The target is thymidylate kinase from a Dehalococcoidia bacterium.

Target sequence: MLFISLEGGEGAGKTTQAARLVERIESTGLRCLRVREPGSTDLGAELRKLIKRSRTSDEAMSRAAELFLFAAARSELVTKVIGPQREDPDLVVVADRYADSTVAYQGYGRGIDIKTIKSTNALATNGLMPDLTFLLDCPPGIGISRVRGLQLQMPLDAMKDADTLNRDAEGMKFEEESEEFHQRIRQGFHDLADQEPDRWRVIDATRSIDAISDDIWNAVRDRLPVPANA

Starting minibinder sequence: QRMDALEKYRLLDPEERAVIREALGMTDEKAQRYFDPDAGEEDPDFDPYEPPYSLASLFQYFDLEDLKRFLRRKAAERQ

All structures and binding changes described here are computational predictions, not measurements.

The first candidate makes four edits to the starting binder: Phe35Leu, Pro51Ala, Ala56Ile and Ser57Asp. Binder Phe35 has no steady partner, loop residue Pro51 rests on target Phe181 and His182, and helical Ala56 and Ser57 graze the target's Arg55–Thr56 segment. The set is predicted to be beneficial and becomes the reference, the design on which further edits are made. The binder shifts, bringing Ala51 against target Arg55 and Ile56 against Arg55 and Thr56, while its Asp57 forms a salt bridge with Arg55 and its Leu35 brushes Thr56. Surrounding that arginine with packing and opposite charge plausibly helps, though no single edit can be credited.

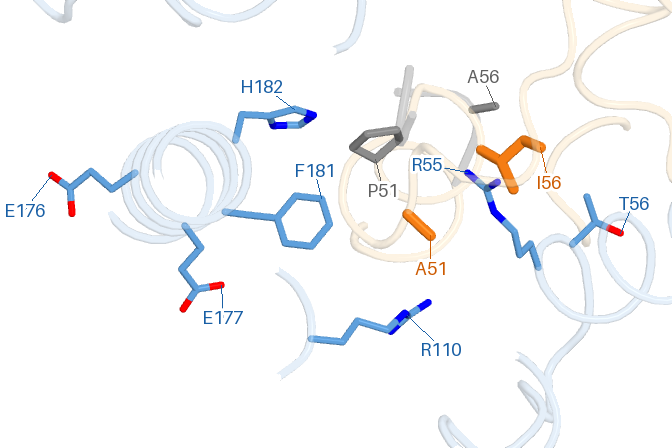
Pro51Ala and Ala56Ile, with old side chains gray, new ones orange, and target residues including Arg55, Thr56 and Phe181 blue. Each close-up shows one of several predicted models, with close polar atoms joined by dashes; a bond that most other predictions lack is treated as absent in the text.

Ala51Gly and Leu58Ala trim two binder side chains, one touching target Arg55 and the other, in the fourth helix, lying against target Leu150 and Phe174. The pair is predicted to be strongly deleterious. No reliable binding arrangement emerges, perhaps because glycine loosens the loop while alanine gives up hydrophobic surface.

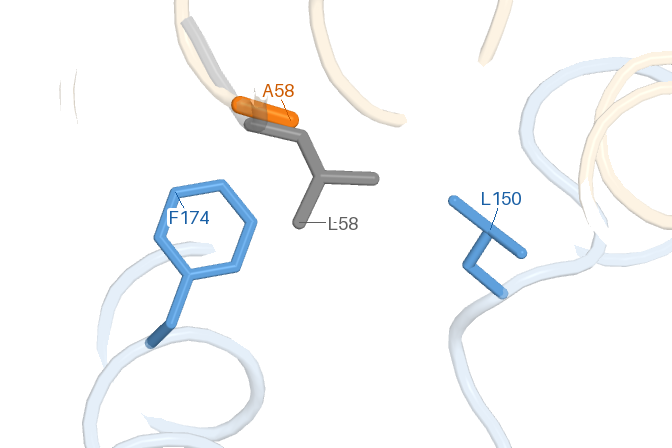
Leu58Ala, overlaid on the reference pose, with target Leu150 and Phe174.

The next candidate combines Glu42Ala, Tyr53Leu, Ser54Asp and Asp57Ser. Binder Glu42 pairs with target Arg36, and binder Ser54 and Asp57 engage target Arg55. The binder's loop residue Tyr53 lies among target Phe174, Glu177, Ser178 and Phe181, hydrogen-bonding to the glutamate. The predicted effect is severely deleterious, and the binder cannot be placed with confidence. Removing two salt bridges and an aromatic ring together is a likely cause.

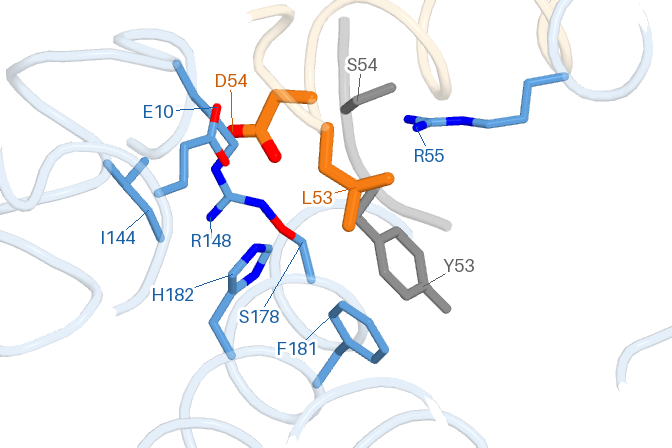
Tyr53Leu and Ser54Asp, overlaid on the reference pose, with target Arg55, Ser178 and Phe181.

Tyr53Phe removes the hydroxyl that bonds to target Glu177, while Ile56Thr puts a smaller, polar residue where isoleucine meets target Arg55 and Thr56. Together they are predicted to be deleterious. The binding geometry becomes uncertain, and either the missing hydrogen bond or reduced packing could be responsible.

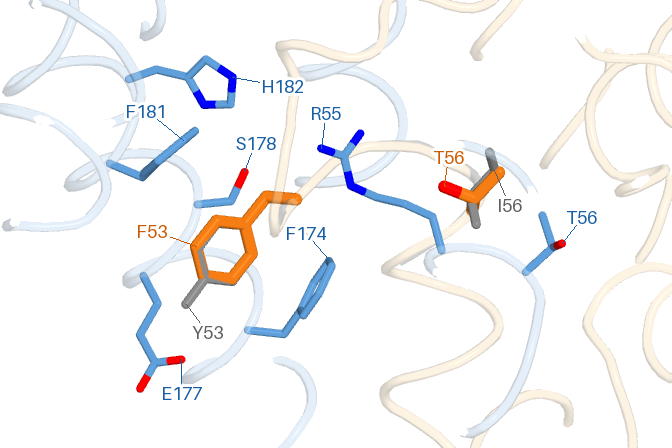
Tyr53Phe and Ile56Thr with target Arg55, Thr56, Phe174 and Glu177.

Phe62Leu changes a binder loop residue that sits against target Glu170 and Gly171. This edit is predicted to be beneficial and is carried forward. Leucine keeps both partners, and new contacts join binder Pro52, Asp57 and Tyr61 to target Arg110, Phe174 and Glu170, respectively. The smaller side chain may fit this helical surface more easily, letting its neighbors settle.

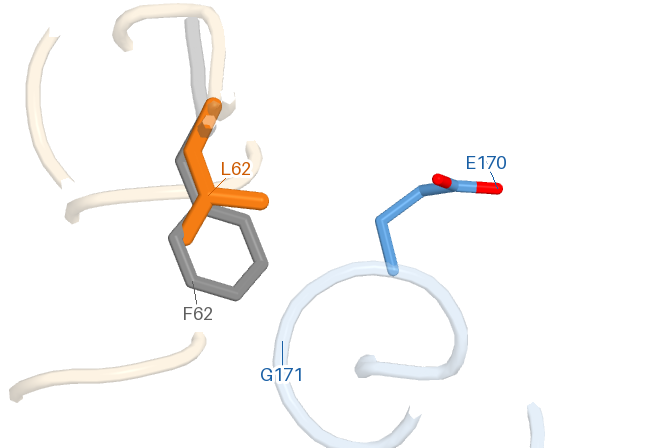
Phe62Leu with target Glu170 and Gly171.

Ala23Glu, Leu35Tyr, Ser54Asp and Asp57Glu come next. Binder Ala23, in the second helix, contacts target Leu150, and binder Leu35 grazes target Thr56. Binder Asp57 and, faintly, Ser54 now touch target Phe174. This candidate is predicted to be highly deleterious, with no dependable pose. All four side chains grow, so crowding is possible, as is a penalty for placing charge beside a leucine.

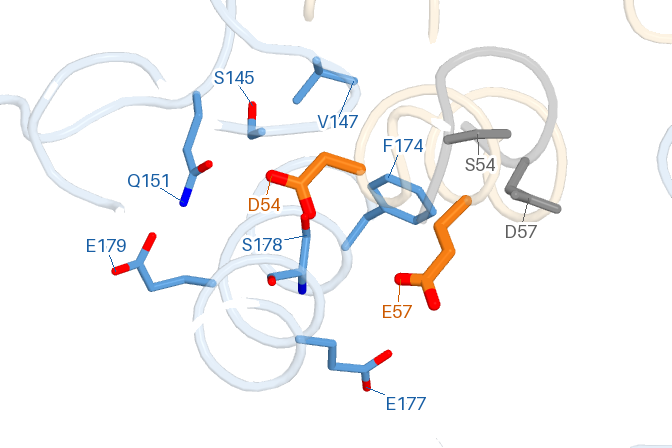
Ser54Asp and Asp57Glu, overlaid on the reference pose, with target Phe174, Glu177 and Ser178.

Another candidate carries Ala23Phe, Pro44Glu, Phe46Asn and Asp66Asn. Binder Ala23 meets target Leu150, while loop residue Phe46 leans on target Lys52 and makes a backbone hydrogen bond to target Arg48. Binder Pro44 only skims target Arg36, as binder Asp66 does target Asp168 and Glu170. A strongly deleterious effect is predicted. The complex is poorly defined, leaving the loss of the ring against the lysine as one possible reason among several.

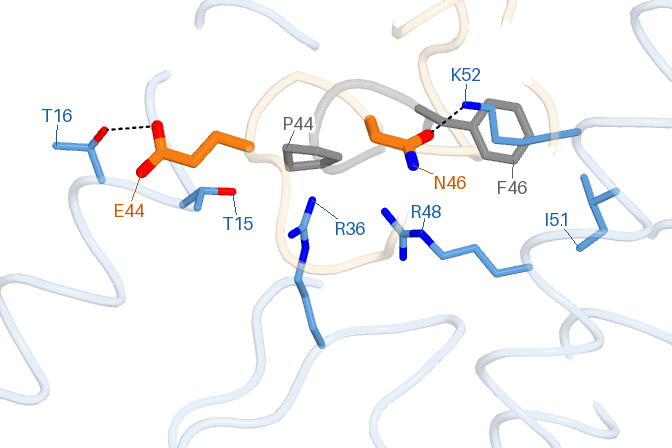
Phe46Asn and Pro44Glu with target Arg36, Arg48 and Lys52.

Arg33Lys and Tyr49Phe are tried together. Binder Arg33, in the third helix, bonds through its backbone to target Lys52. Binder Tyr49 reaches from the loop into a pocket of target Phe70, Arg97, Ser101, Thr102 and Tyr105, hydrogen-bonding to Arg74 and Thr102. The combination is predicted to be severely deleterious, and no convincing placement is found. Phenylalanine cannot satisfy those polar partners, which makes the lost hydroxyl the likelier cause, although it is not tested alone.

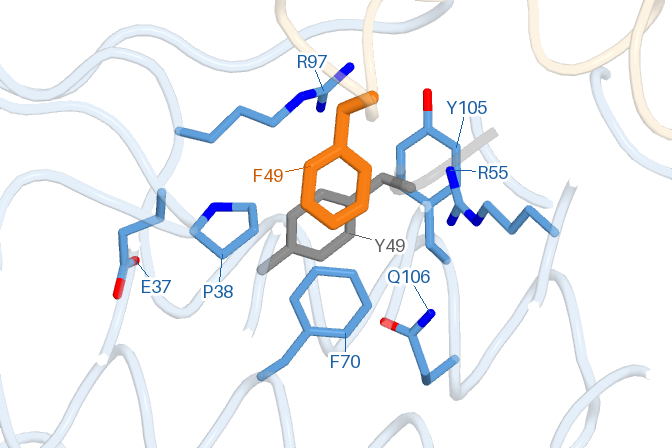
Tyr49Phe with target Pro38, Phe70, Arg97 and Tyr105.

In the same binder loop, Ala51Leu enlarges a residue touching target Arg55, and Ser54Ala alters one that brushes target Phe174. These edits are predicted to be highly deleterious. With no trustworthy pose to inspect, one can only suggest that leucine crowds the arginine or that the serine hydroxyl helps organize the loop.

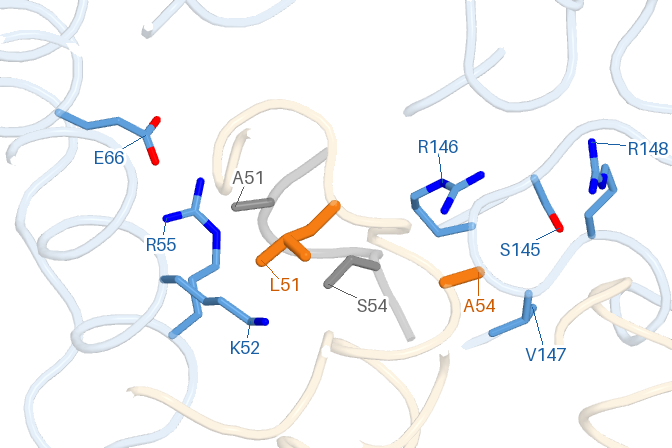
Ser54Ala and Ala51Leu, overlaid on the reference pose, with target Lys52, Arg55 and Arg146.

Arg73His replaces a residue of the binder's fifth helix that forms salt bridges with target Asp168 and Glu175. On its own, it is predicted to be strongly deleterious. Histidine finds no steady partner, and nearby binder Arg69 loses its hold on target Arg167. Being shorter and mostly uncharged, histidine probably cannot bridge this acidic patch.

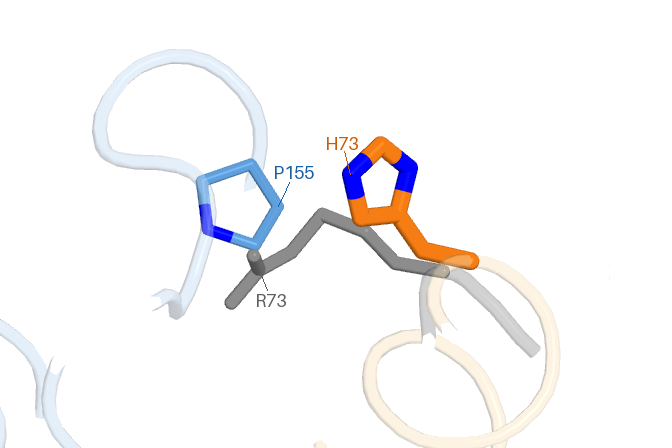
Arg73His, with the reference binder overlaid on the new pose, and target Pro155.

Asp47Glu lengthens the binder loop acid that pairs with target Arg97. The edit is predicted to be severely deleterious, leaving the binder's position unresolved. Since the charge is unchanged, the site appears to depend on the reach of the carboxylate or on the loop shape that aspartate supports.

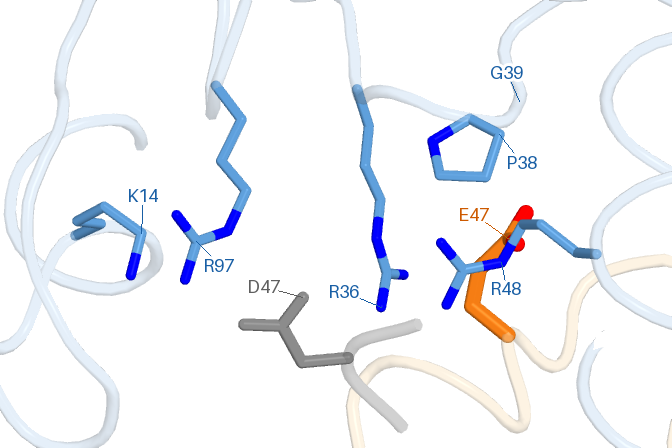
Asp47Glu, overlaid on the reference pose, with target Arg36, Arg48 and Arg97.

In the binder's fourth helix, Gln60His changes a residue resting on target Thr56. The predicted result is highly deleterious, and no clear binding mode remains. A rigid ring may fit poorly where a flexible amide sits, but the old contact alone does not explain so large an effect.

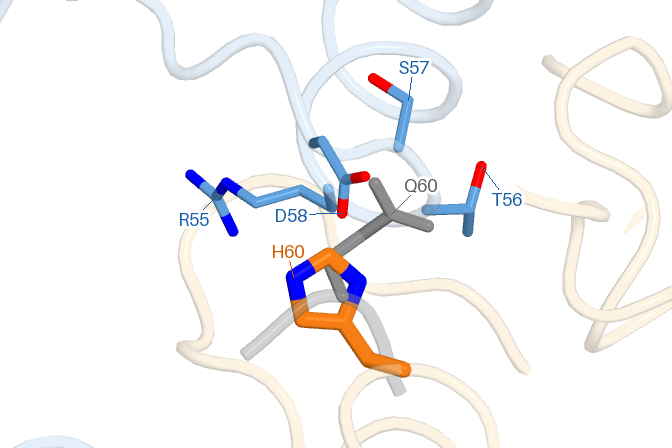
Gln60His with target Arg55, Thr56, Ser57 and Asp58.

Ala23Val adds bulk beside target Leu150, and Tyr53Arg replaces the ring lying among target Phe174, Glu177, Ser178 and Phe181. This pair is predicted to be strongly deleterious and yields no reliable complex. Arginine could in principle pair with the glutamate, but it is probably a poor substitute against two phenylalanines. The valine may also contribute.

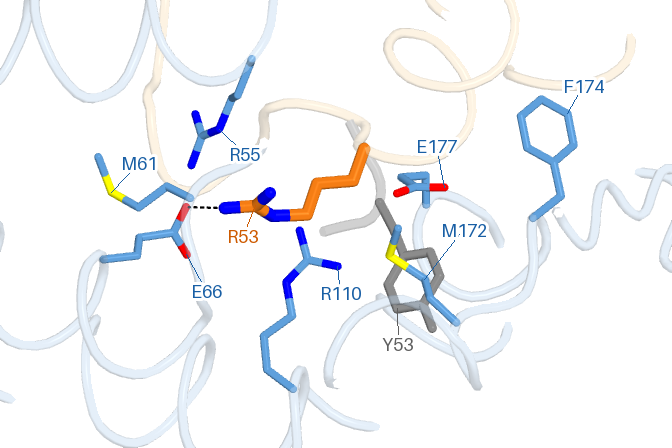
Tyr53Arg with target Arg55, Phe174 and Glu177.

Glu50Asp and Leu55Ile follow. In the binder loop, Glu50 forms a salt bridge with target Arg97 and hydrogen bonds with target Tyr105, His182 and the backbone of Glu10. Binder Leu55, in the fourth helix, scarcely reaches target Arg146 and Val147. The candidate is predicted to be beneficial and becomes the reference. Its Ile55 now packs against target Leu150, and its Asp4 and Ala5 gain contacts with target Ser57 and Thr56. Binder Asp50 keeps the bond to target His182 but gives up Arg97 and Tyr105, and it sits near the like charge of target Glu10. The new packing may outweigh these polar losses, though the two edits cannot be separated.

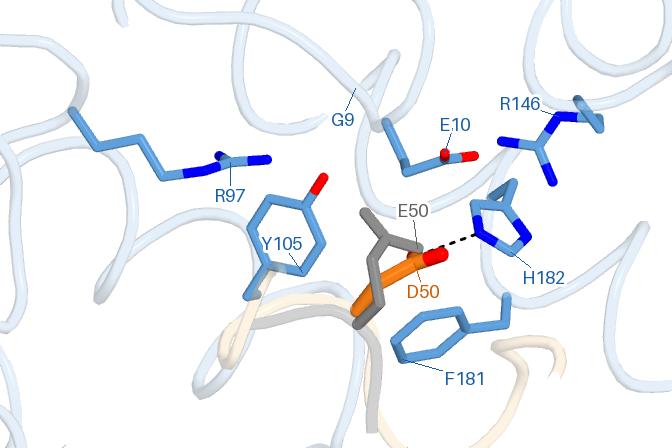
Glu50Asp with target Glu10, Arg97, Tyr105 and His182.

Asp38Trp, Glu42Gln, Asp43Glu and Tyr53Glu all fall in the binder's long loop. Its Asp38 pairs with target Arg53, its Glu42 with target Arg36 and Arg48, and its Asp43 with target Lys52, while its Tyr53 occupies the patch around target Glu177. The set is predicted to be severely deleterious, with no well-defined pose. Likely liabilities are the removal of two acids from a basic surface and the replacement of a ring by a charge that repels the target glutamate.

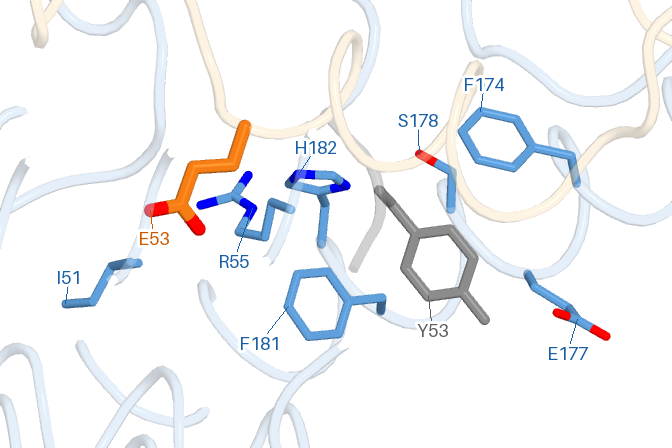
Tyr53Glu, overlaid on the reference pose, with target Phe174, Glu177 and Phe181.

A further candidate introduces Asp4Tyr, Ala23Gln, Ala51Tyr and Ser54Asp. The first three positions touch target Ser57, Leu150 and Arg55, respectively, and binder Ser54 hydrogen-bonds to that arginine. Their joint effect is predicted to be highly deleterious. The binder's placement is uncertain, possibly because larger side chains do not fit around the arginine.

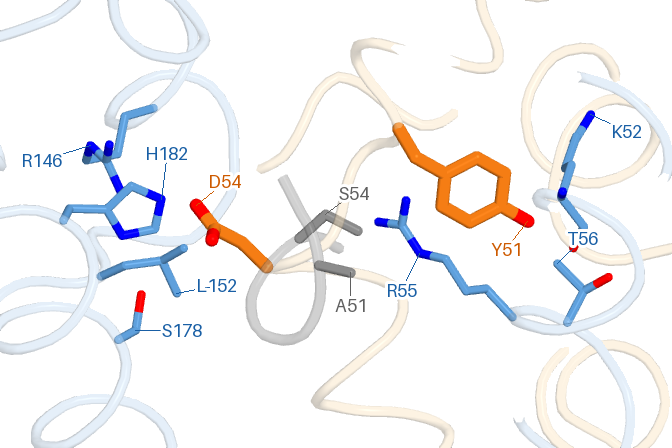
Ser54Asp and Ala51Tyr, overlaid on the reference pose, with target Lys52, Arg55 and Thr56.

Met3Asn, Ile55Asp, Asp57Leu and Glu77Gln are combined next. Binder Met3 and Glu77 lightly touch target Asp58 and Gln151, whereas binder Ile55 lies against target Leu150 and binder Asp57 pairs with target Arg55. The outcome is predicted to be strongly deleterious, and no credible pose results. The middle two edits probably mismatch their partners, offering a charge to leucine and a hydrocarbon to arginine.

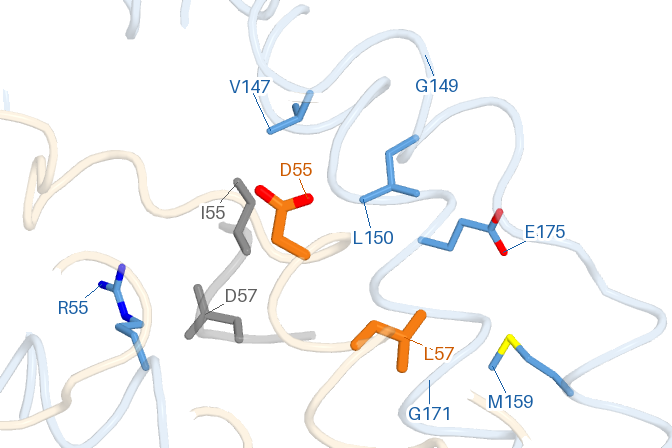
Ile55Asp and Asp57Leu with target Arg55, Val147 and Leu150.

The best design overall carries Phe35Leu, Glu50Asp, Pro51Ala, Leu55Ile, Ala56Ile, Ser57Asp and Phe62Leu. Together these edits are predicted to be strongly beneficial relative to the start, and the interface is modelled with confidence.

Final sequence: QRMDALEKYRLLDPEERAVIREALGMTDEKAQRYLDPDAGEEDPDFDPYDAPYSIIDLFQYLDLEDLKRFLRRKAAERQ

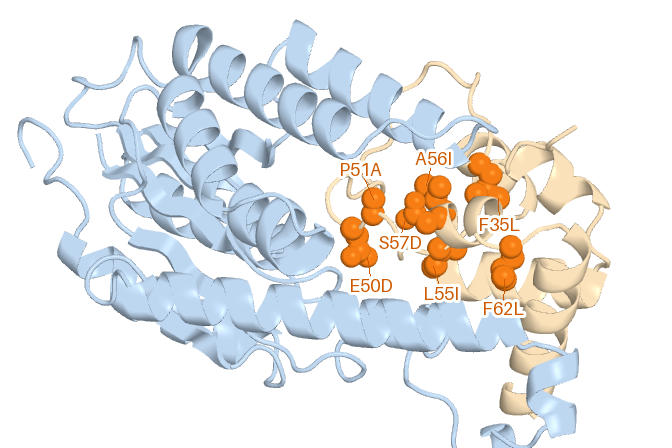
The final complex, with the target pale blue, the binder pale orange, and side chains that differ from the start as orange spheres.

For this target, the predictions favor a closely fitted, acidic binder loop bearing two tyrosines. Binder Tyr49 fills the pocket at target Phe70 and Tyr105 and bonds to Arg74, while binder Tyr53 covers target Phe174 and Phe181 and bonds to Glu177. Binder position 47 prefers aspartate for target Arg97, and the binder's acids at 38, 42 and 43 complement target Arg53, Arg36, Arg48 and Lys52.

Around target Arg55, the favored binder residues are a small Ala51, hydrogen-bonding Ser54 and Gln60, hydrophobic Ile56 and acidic Asp57. Aliphatic side chains at binder positions 23, 55, 58 and 62 suit the surface formed by target Leu150, Gly171 and Phe174, and binder Arg73 supplies a long, positive side chain for target Asp168 and Glu175.

The clearest edits to avoid, each tested alone, are Asp47Glu, Gln60His and Arg73His. Combined edits argue less directly against replacing either tyrosine, enlarging binder Ala23 or Ala51, or putting aspartate at binder position 54. Even when an edit preserves charge or aromatic character, the modelled interface can be sensitive to side-chain length and hydrogen bonding.